# Shaping a helical minibinder against a cupin domain

Our starting design is an 83-residue minibinder that meets its target with two helices. The first lies beside an acidic loop, while the second runs along a strand and across neighbouring loops. The target is a cupin type-2 domain-containing protein from Myxococcia, possibly just one domain of it.

Target sequence: MGRAIIMHIDEAPWVRGGPKNEADYPDGGGQLVGDLEKGPWVHVNWLPGGLTAPAHSHDHDEVIYVLEGGFSMGRRKCGPGTVVYLEANTRYGFEVWPEGVRFLNIRQGLARYAEVGKEARNPYEDD

Starting design: MTIEEVIAELERKFAEFKKLAKAWREFGAKVEREVKGAGKKKAAALRKALKAMSIEHFRRGQDITALQIFLLIMEKRKEAAEQ

Computed backbone of the complex, before any changes:
Amino acid sequence: MGRAIIMHIDEAPWVRGGPKNEADYPDGGGQLVGDLEKGPWVHVNWLPGGLTAPAHSHDHDEVIYVLEGGFSMGRRKCGPGTVVYLEANTRYGFEVWPEGVRFLNIRQGLARYAEVGKEARNPYEDD
Amino acid sequence: MTIEEVIAELERKFAEFKKLAKAWREFGAKVEREVKGAGKKKAAALRKALKAMSIEHFRRGQDITALQIFLLIMEKRKEAAEQ
């Protein structure tokens, strides 16, 4: 039997860092609304201004919806309202705008991170 | 690794992450001041160094996220095994 999970993002647990503008979490945070093991993963992240994400990929399709601030992917400026759909194993990088970025991020499930030229893996994952 | 060992490791990673984030911000302010009067070659070197720090910050954030997820899965599996 399926179910609905409904919450305001302010109620969602932090899985990385914490709220923006708090001294203990100066450099990012992520909140999760999904089932950790079953997916889809639904999370809201914020990243600090000036951060560079080098070219990397994830092994699941990924959707990003920019809520506040933004980032640039090459020449493409991605401000609020931008939807980015990334097929699994698509390489991308970005530079966060000076004011930072807050975005909704949805993945099919647990995703493994890989930089260019490296195999995707989670170093802590069990076989 | 035990759950306690993972928690301790996560705490060490967060502590180092905070220190490096501070160093990144301080170096950013220094770069901003120095590029105003720098020649082209020096300005490029300063910006390259600052970018390298921001990339390291991103990588460490990914590693912390991976370890936190691993901890949450470990905790969930322990609860299931105890029922």

All the structures here are computer models, and every effect on binding is predicted from them rather than measured. In each round, we make replacements in the best design so far and compare the result against it.

## Leu67Val

We begin with Leu67Val, which scores about level with the starting design. Both side chains rest against the target's Tyr124, so the shorter valine seems sufficient. With no clear gain, we keep leucine.

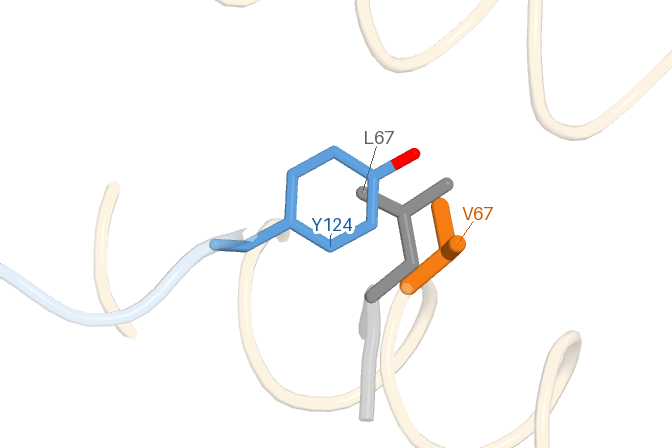
Leu67Val beside target Tyr124, with the old side chain gray, the new one orange and the target blue. Each close-up shows one of several predicted models, with close polar atoms joined by dashes; the text follows the consensus of the predictions, so the two can differ.

## Phe58Lys+Leu72Trp

Phe58Lys+Leu72Trp is predicted to bind far worse, and no reliable complex emerges. The binder's Phe58 covers target Leu51, Ala53, Pro54, His56 and Tyr113, while its Leu72 touches target Leu36. A charge may suit the first patch poorly, or tryptophan may crowd the second.

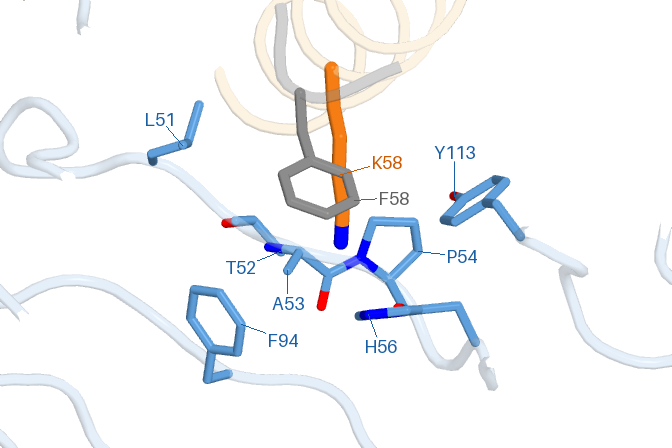
Phe58Lys laid onto the earlier pose, near target Leu51, Pro54 and Tyr113.

## Ser54Trp

Ser54Trp scores far below the starting design. The serine sits against target Leu51 and hydrogen-bonds to Thr52, including its backbone. Tryptophan gives up that hydroxyl and probably needs more room than the strand allows; the model cannot place this binder with confidence.

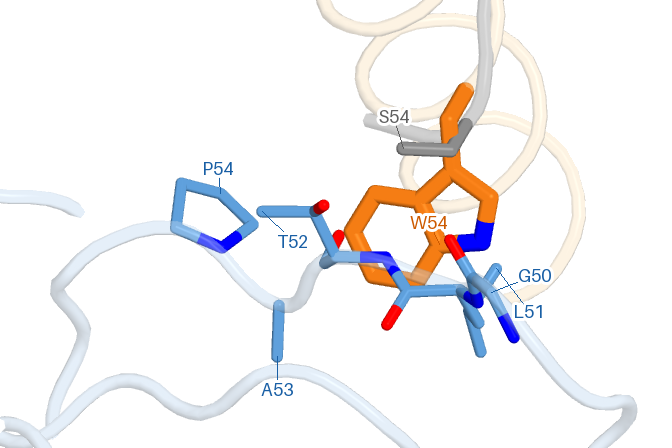
Ser54Trp laid onto the earlier pose, along target Gly50 to Pro54.

## Gln68Arg

With Gln68Arg, the binder is predicted to bind better, and we carry arginine forward. Yet it only grazes target Val15, which glutamine leans against. On the binder's first helix, Phe14, Phe17 and Lys18 gain contact with target Pro26. A shift in seating may be responsible, since arginine's own contacts don't explain the gain.

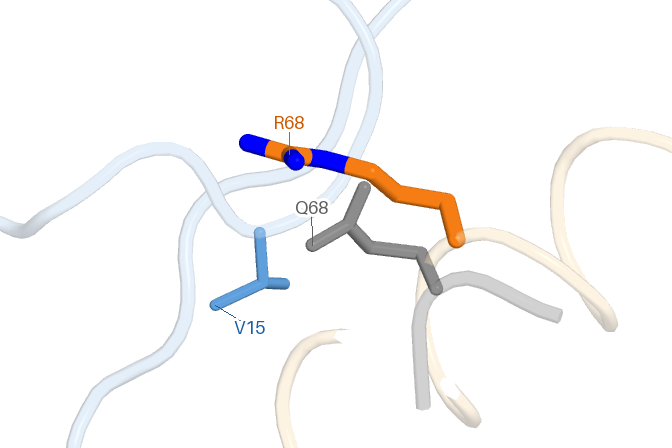
Gln68Arg next to target Val15.

## Lys18Asp

Lys18Asp scores far below the best design so far. Lysine lies against target Asp24 and Pro26, whereas the short aspartate just brushes Ala23 and Pro26. We lose reach and bring a negative charge toward an acidic loop, which plausibly explains the drop.

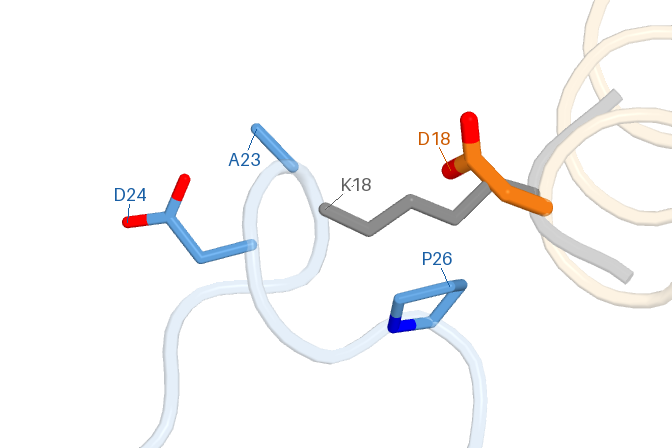
Lys18Asp by target Ala23, Asp24 and Pro26.

## Arg68His

Arg68His makes little difference to the score, so arginine stays. Histidine settles against target Val15, and the first helix trades its recent Pro26 contacts for ones with target Gly17, Asp27 and Pro48. Apparently, either seating serves about equally well.

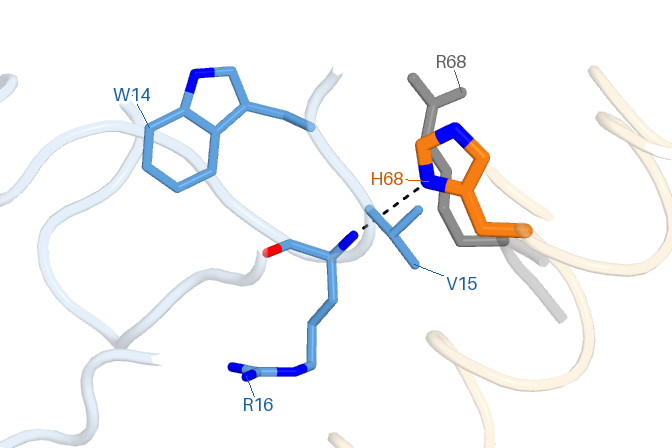
Arg68His alongside target Trp14, Val15 and Arg16.

## Lys13Met

With Lys13Met, predicted binding is far worse, and the binder's placement becomes uncertain. The lysine has only a glancing contact with target Tyr124, too little to explain this.

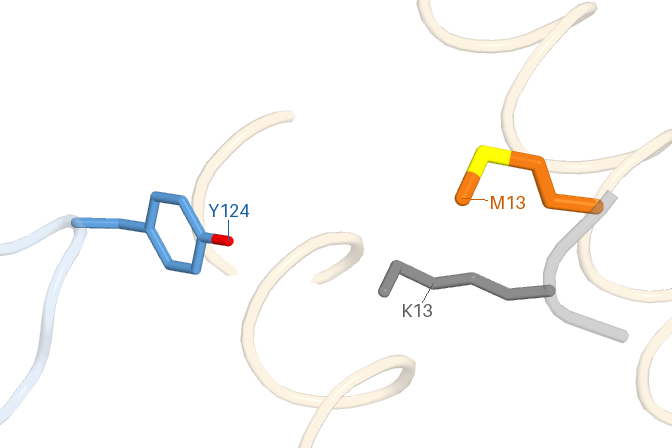
Lys13Met near target Tyr124.

## Ser54Tyr

Ser54Tyr scores far below the best design so far, with no dependable binding arrangement. Tyrosine has a hydroxyl, but carries it at the far end of a ring. It probably can neither reproduce serine's hydrogen bond to target Thr52 nor fit beside Leu51.

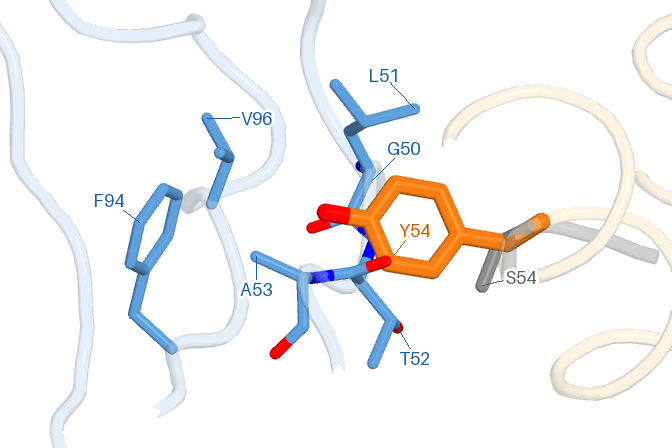
Ser54Tyr laid onto the earlier pose, near target Leu51, Thr52 and Phe94.

## Phe17His+Lys18His

Phe17His+Lys18His is predicted to bind far worse, leaving no trustworthy complex to inspect. The binder's Phe17 rests on target Pro26 and Asp27, and its Lys18 on Asp24 and Pro26. Histidine is more polar than phenylalanine and, unlike lysine, usually uncharged. Either change could loosen the hold on this loop.

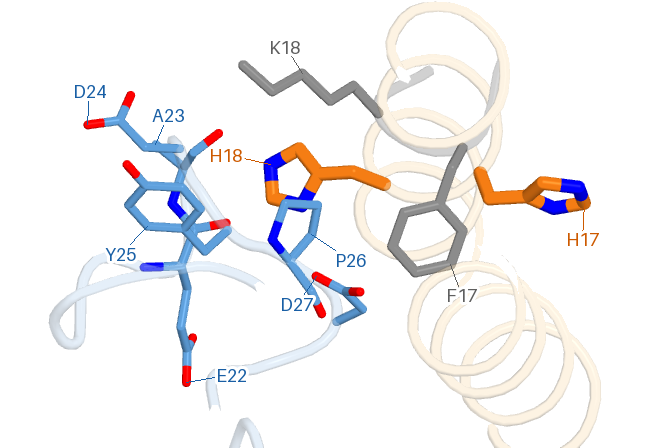
Phe17His+Lys18His laid onto the earlier pose, beside target Glu22 to Asp27.

## Phe14Gly+Ile55Leu

Phe14Gly+Ile55Leu scores far below the best design so far, and the model finds no convincing fit. Glycine removes the ring that meets target Pro26 and tends to destabilize a helix. Leucine changes the branching of a side chain that lies against target Thr52 and Pro54. Glycine looks harsher, though this round cannot assign blame.

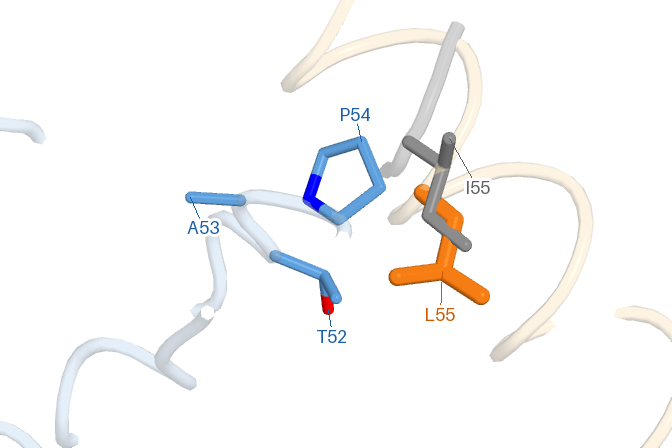
Ile55Leu laid onto the earlier pose, against target Thr52, Ala53 and Pro54.

## Phe58Val+Leu72Trp

Phe58Val+Leu72Trp is predicted to bind far worse, again without a reliable placement. Valine offers much less surface than the ring that spans target Leu51 to Pro54. Tryptophan enlarges the side chain facing target Val15 and Leu36. Both pairs tried at these positions include Leu72Trp, so it could account for both results.

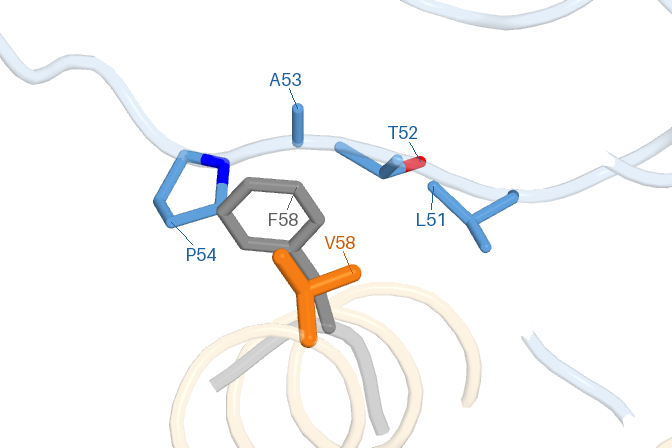
Phe58Val by target Leu51 to Pro54.

## Phe58His

Phe58His scores about the same as the best design so far. Histidine keeps contact with target Leu51 and Ala53, though not Thr52 or Pro54. A smaller, more polar ring seems acceptable, but we retain phenylalanine.

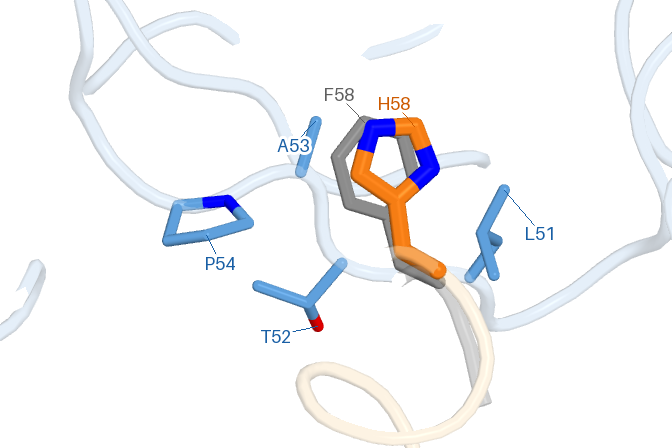
Phe58His facing target Leu51, Thr52, Ala53 and Pro54.

## Gly61Glu+Leu72Arg

Gly61Glu+Leu72Arg scores far below the best design so far. Where glycine skims target Asp27, glutamate forms a salt bridge with target Arg16. The new arginine keeps leucine's contacts with target Val15 and Leu36, but brings charge to a greasy spot. Meanwhile, the first helix loses some contact with target Pro26 and its salt bridge to Glu22. These costs may outweigh the new bridge.

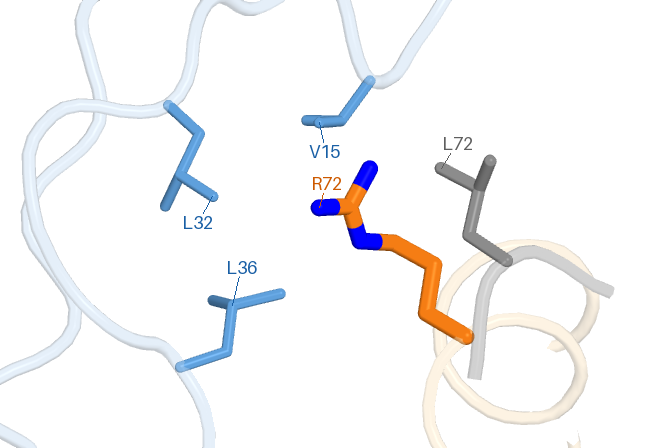
Leu72Arg near target Val15, Leu32 and Leu36.

## Phe14Tyr

Phe14Tyr is predicted to bind better, and we carry it forward. The ring still meets target Pro26, now also touches Tyr25 and Asp27, and hydrogen-bonds to Asp27. The hydroxyl likely helps by supplying a polar partner while preserving the packing. The binder's Arg68 also gains hydrogen bonds to the backbone of target Trp14 and Gly17.

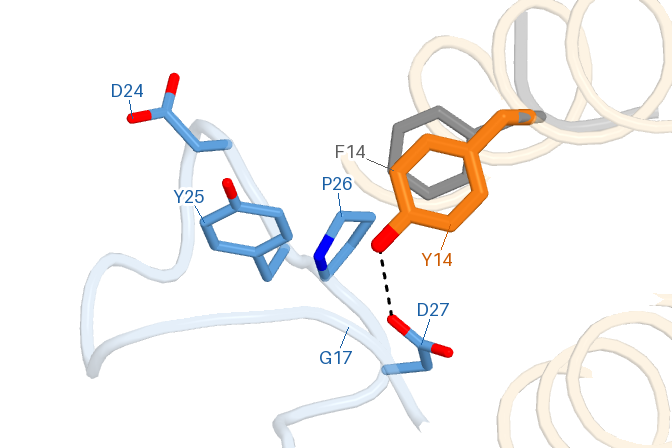
Phe14Tyr with target Tyr25, Pro26 and Asp27.

## Ile7Lys+Ala66Asp

Ile7Lys+Ala66Asp leaves the score essentially unchanged, and we adopt neither. Binder position 7 makes no lasting target contact with either residue. Asp66 keeps alanine's contact with target Tyr124, adds Asn122 and Pro123, and hydrogen-bonds through its backbone to Asn122. Extra contacts need not raise the score.

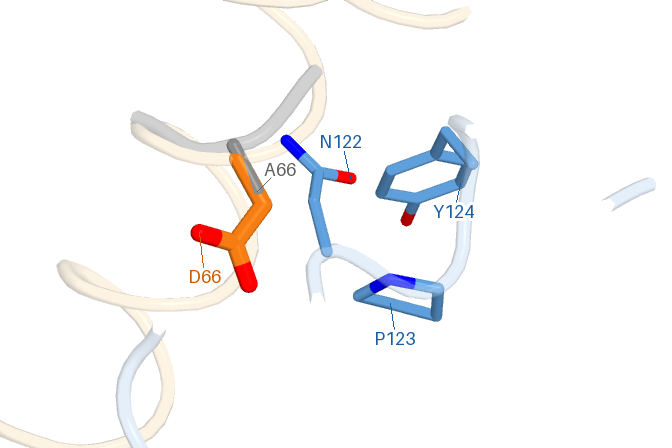
Ala66Asp beside target Asn122, Pro123 and Tyr124.

## Phe70Lys

Phe70Lys scores below the best design so far. It exchanges a ring against target Tyr124 for a salt bridge to Asp126. The binder's Ile69 now reaches Tyr124, but its Leu67 pulls away, and its Arg68 loses the hydrogen bond to target Gly17. The charge pair seems a poor substitute for aromatic packing.

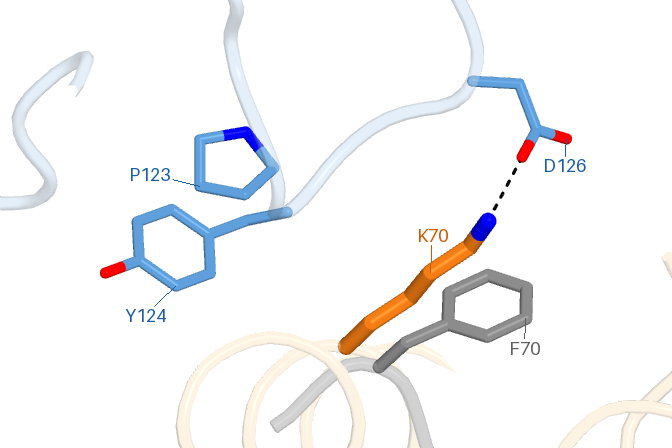
Phe70Lys near target Pro123, Tyr124 and Asp126.

## Thr65Asp+Ala66Asp

Thr65Asp+Ala66Asp is predicted to bind far worse, with no well-defined complex. Threonine rests against target Arg16, and alanine against Tyr124. Asp66 is tolerated alongside Lys7, so the trouble may lie in Asp65 or in the combination. Neighbouring negative charges could repel each other, and aspartate is a poor helix former.

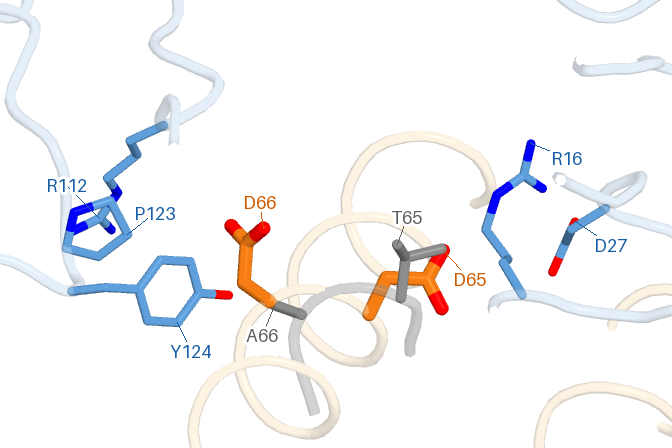
Thr65Asp+Ala66Asp among target Arg16, Asp27, Arg112 and Tyr124.

## Ser54Leu

Ser54Leu scores far below the best design so far, and its placement is unreliable. Leucine might seem a match for target Leu51, but it cannot replace serine's hydrogen bond to Thr52. With tryptophan and tyrosine faring similarly, this position appears to need something small and polar.

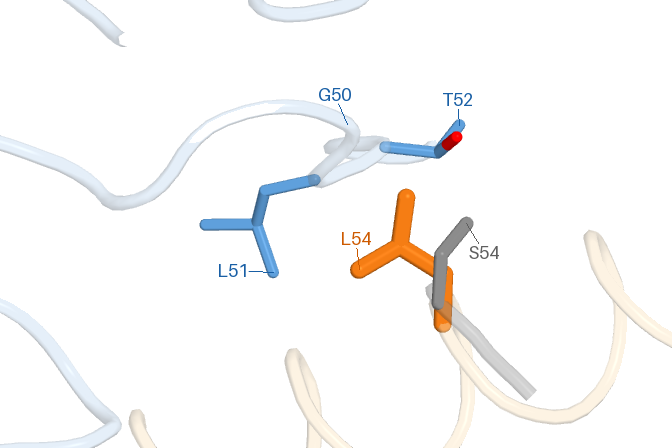
Ser54Leu laid onto the earlier pose, beside target Gly50, Leu51 and Thr52.

## Phe17Leu+Thr65Asp

Phe17Leu+Thr65Asp scores above the best design so far, and we keep both. Leucine preserves phenylalanine's contacts with target Pro26 and Asp27. Asp65 adds a salt bridge to target Arg16, though it also approaches the like-charged Asp27. The bridge may help, but we cannot credit either replacement alone. Since Asp65 is accommodated here, its earlier drop may reflect the pairing with Asp66.

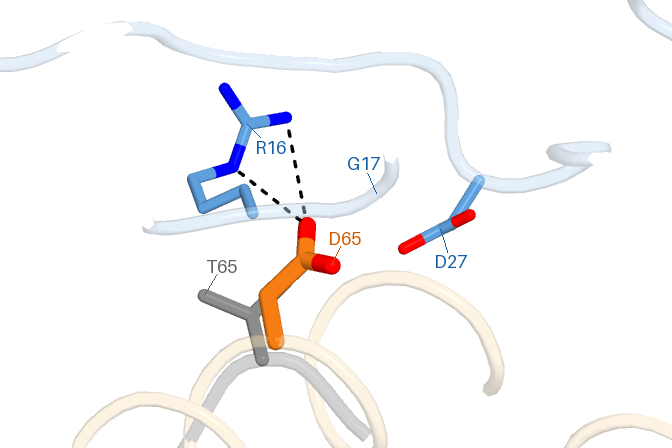
Thr65Asp near target Arg16, Gly17 and Asp27.

## What this target wants

The overall best design carries Phe14Tyr+Phe17Leu+Thr65Asp+Gln68Arg. It is predicted to bind far better than the start, with a confidently modelled interface.

Final design: MTIEEVIAELERKYAELKKLAKAWREFGAKVEREVKGAGKKKAAALRKALKAMSIEHFRRGQDIDALRIFLLIMEKRKEAAEQ

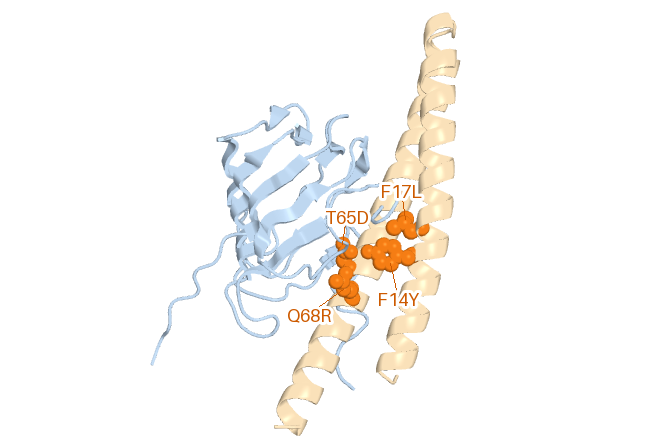
The final complex, with the target pale blue, the binder pale orange and the replaced side chains as orange spheres.

On the binder's first helix, the predictions favor tyrosine at 14 to pair with target Asp27, a nonpolar side chain at 17 against Pro26, and lysine at 18 beside Asp24. They also favor keeping Lys13, for reasons that remain unclear.

On the second helix, they favor serine at 54 against target Thr52, a ring at 58 over the same strand, and phenylalanine at 70 against Tyr124. Arginine or histidine suits 68, and aspartate at 65 can meet target Arg16, at least alongside Leu17. The binder's Lys51, Arg59, Lys76 and Arg77 form salt bridges with acidic target residues, though no round tests them.

The predictions argue against bulk at 54, an acid at 18 and adjacent aspartates at 65 and 66. Tryptophan or arginine at 72 is also suspect, though each appears only in pairs. Here, a new salt bridge seems no bargain when it costs the packing around it.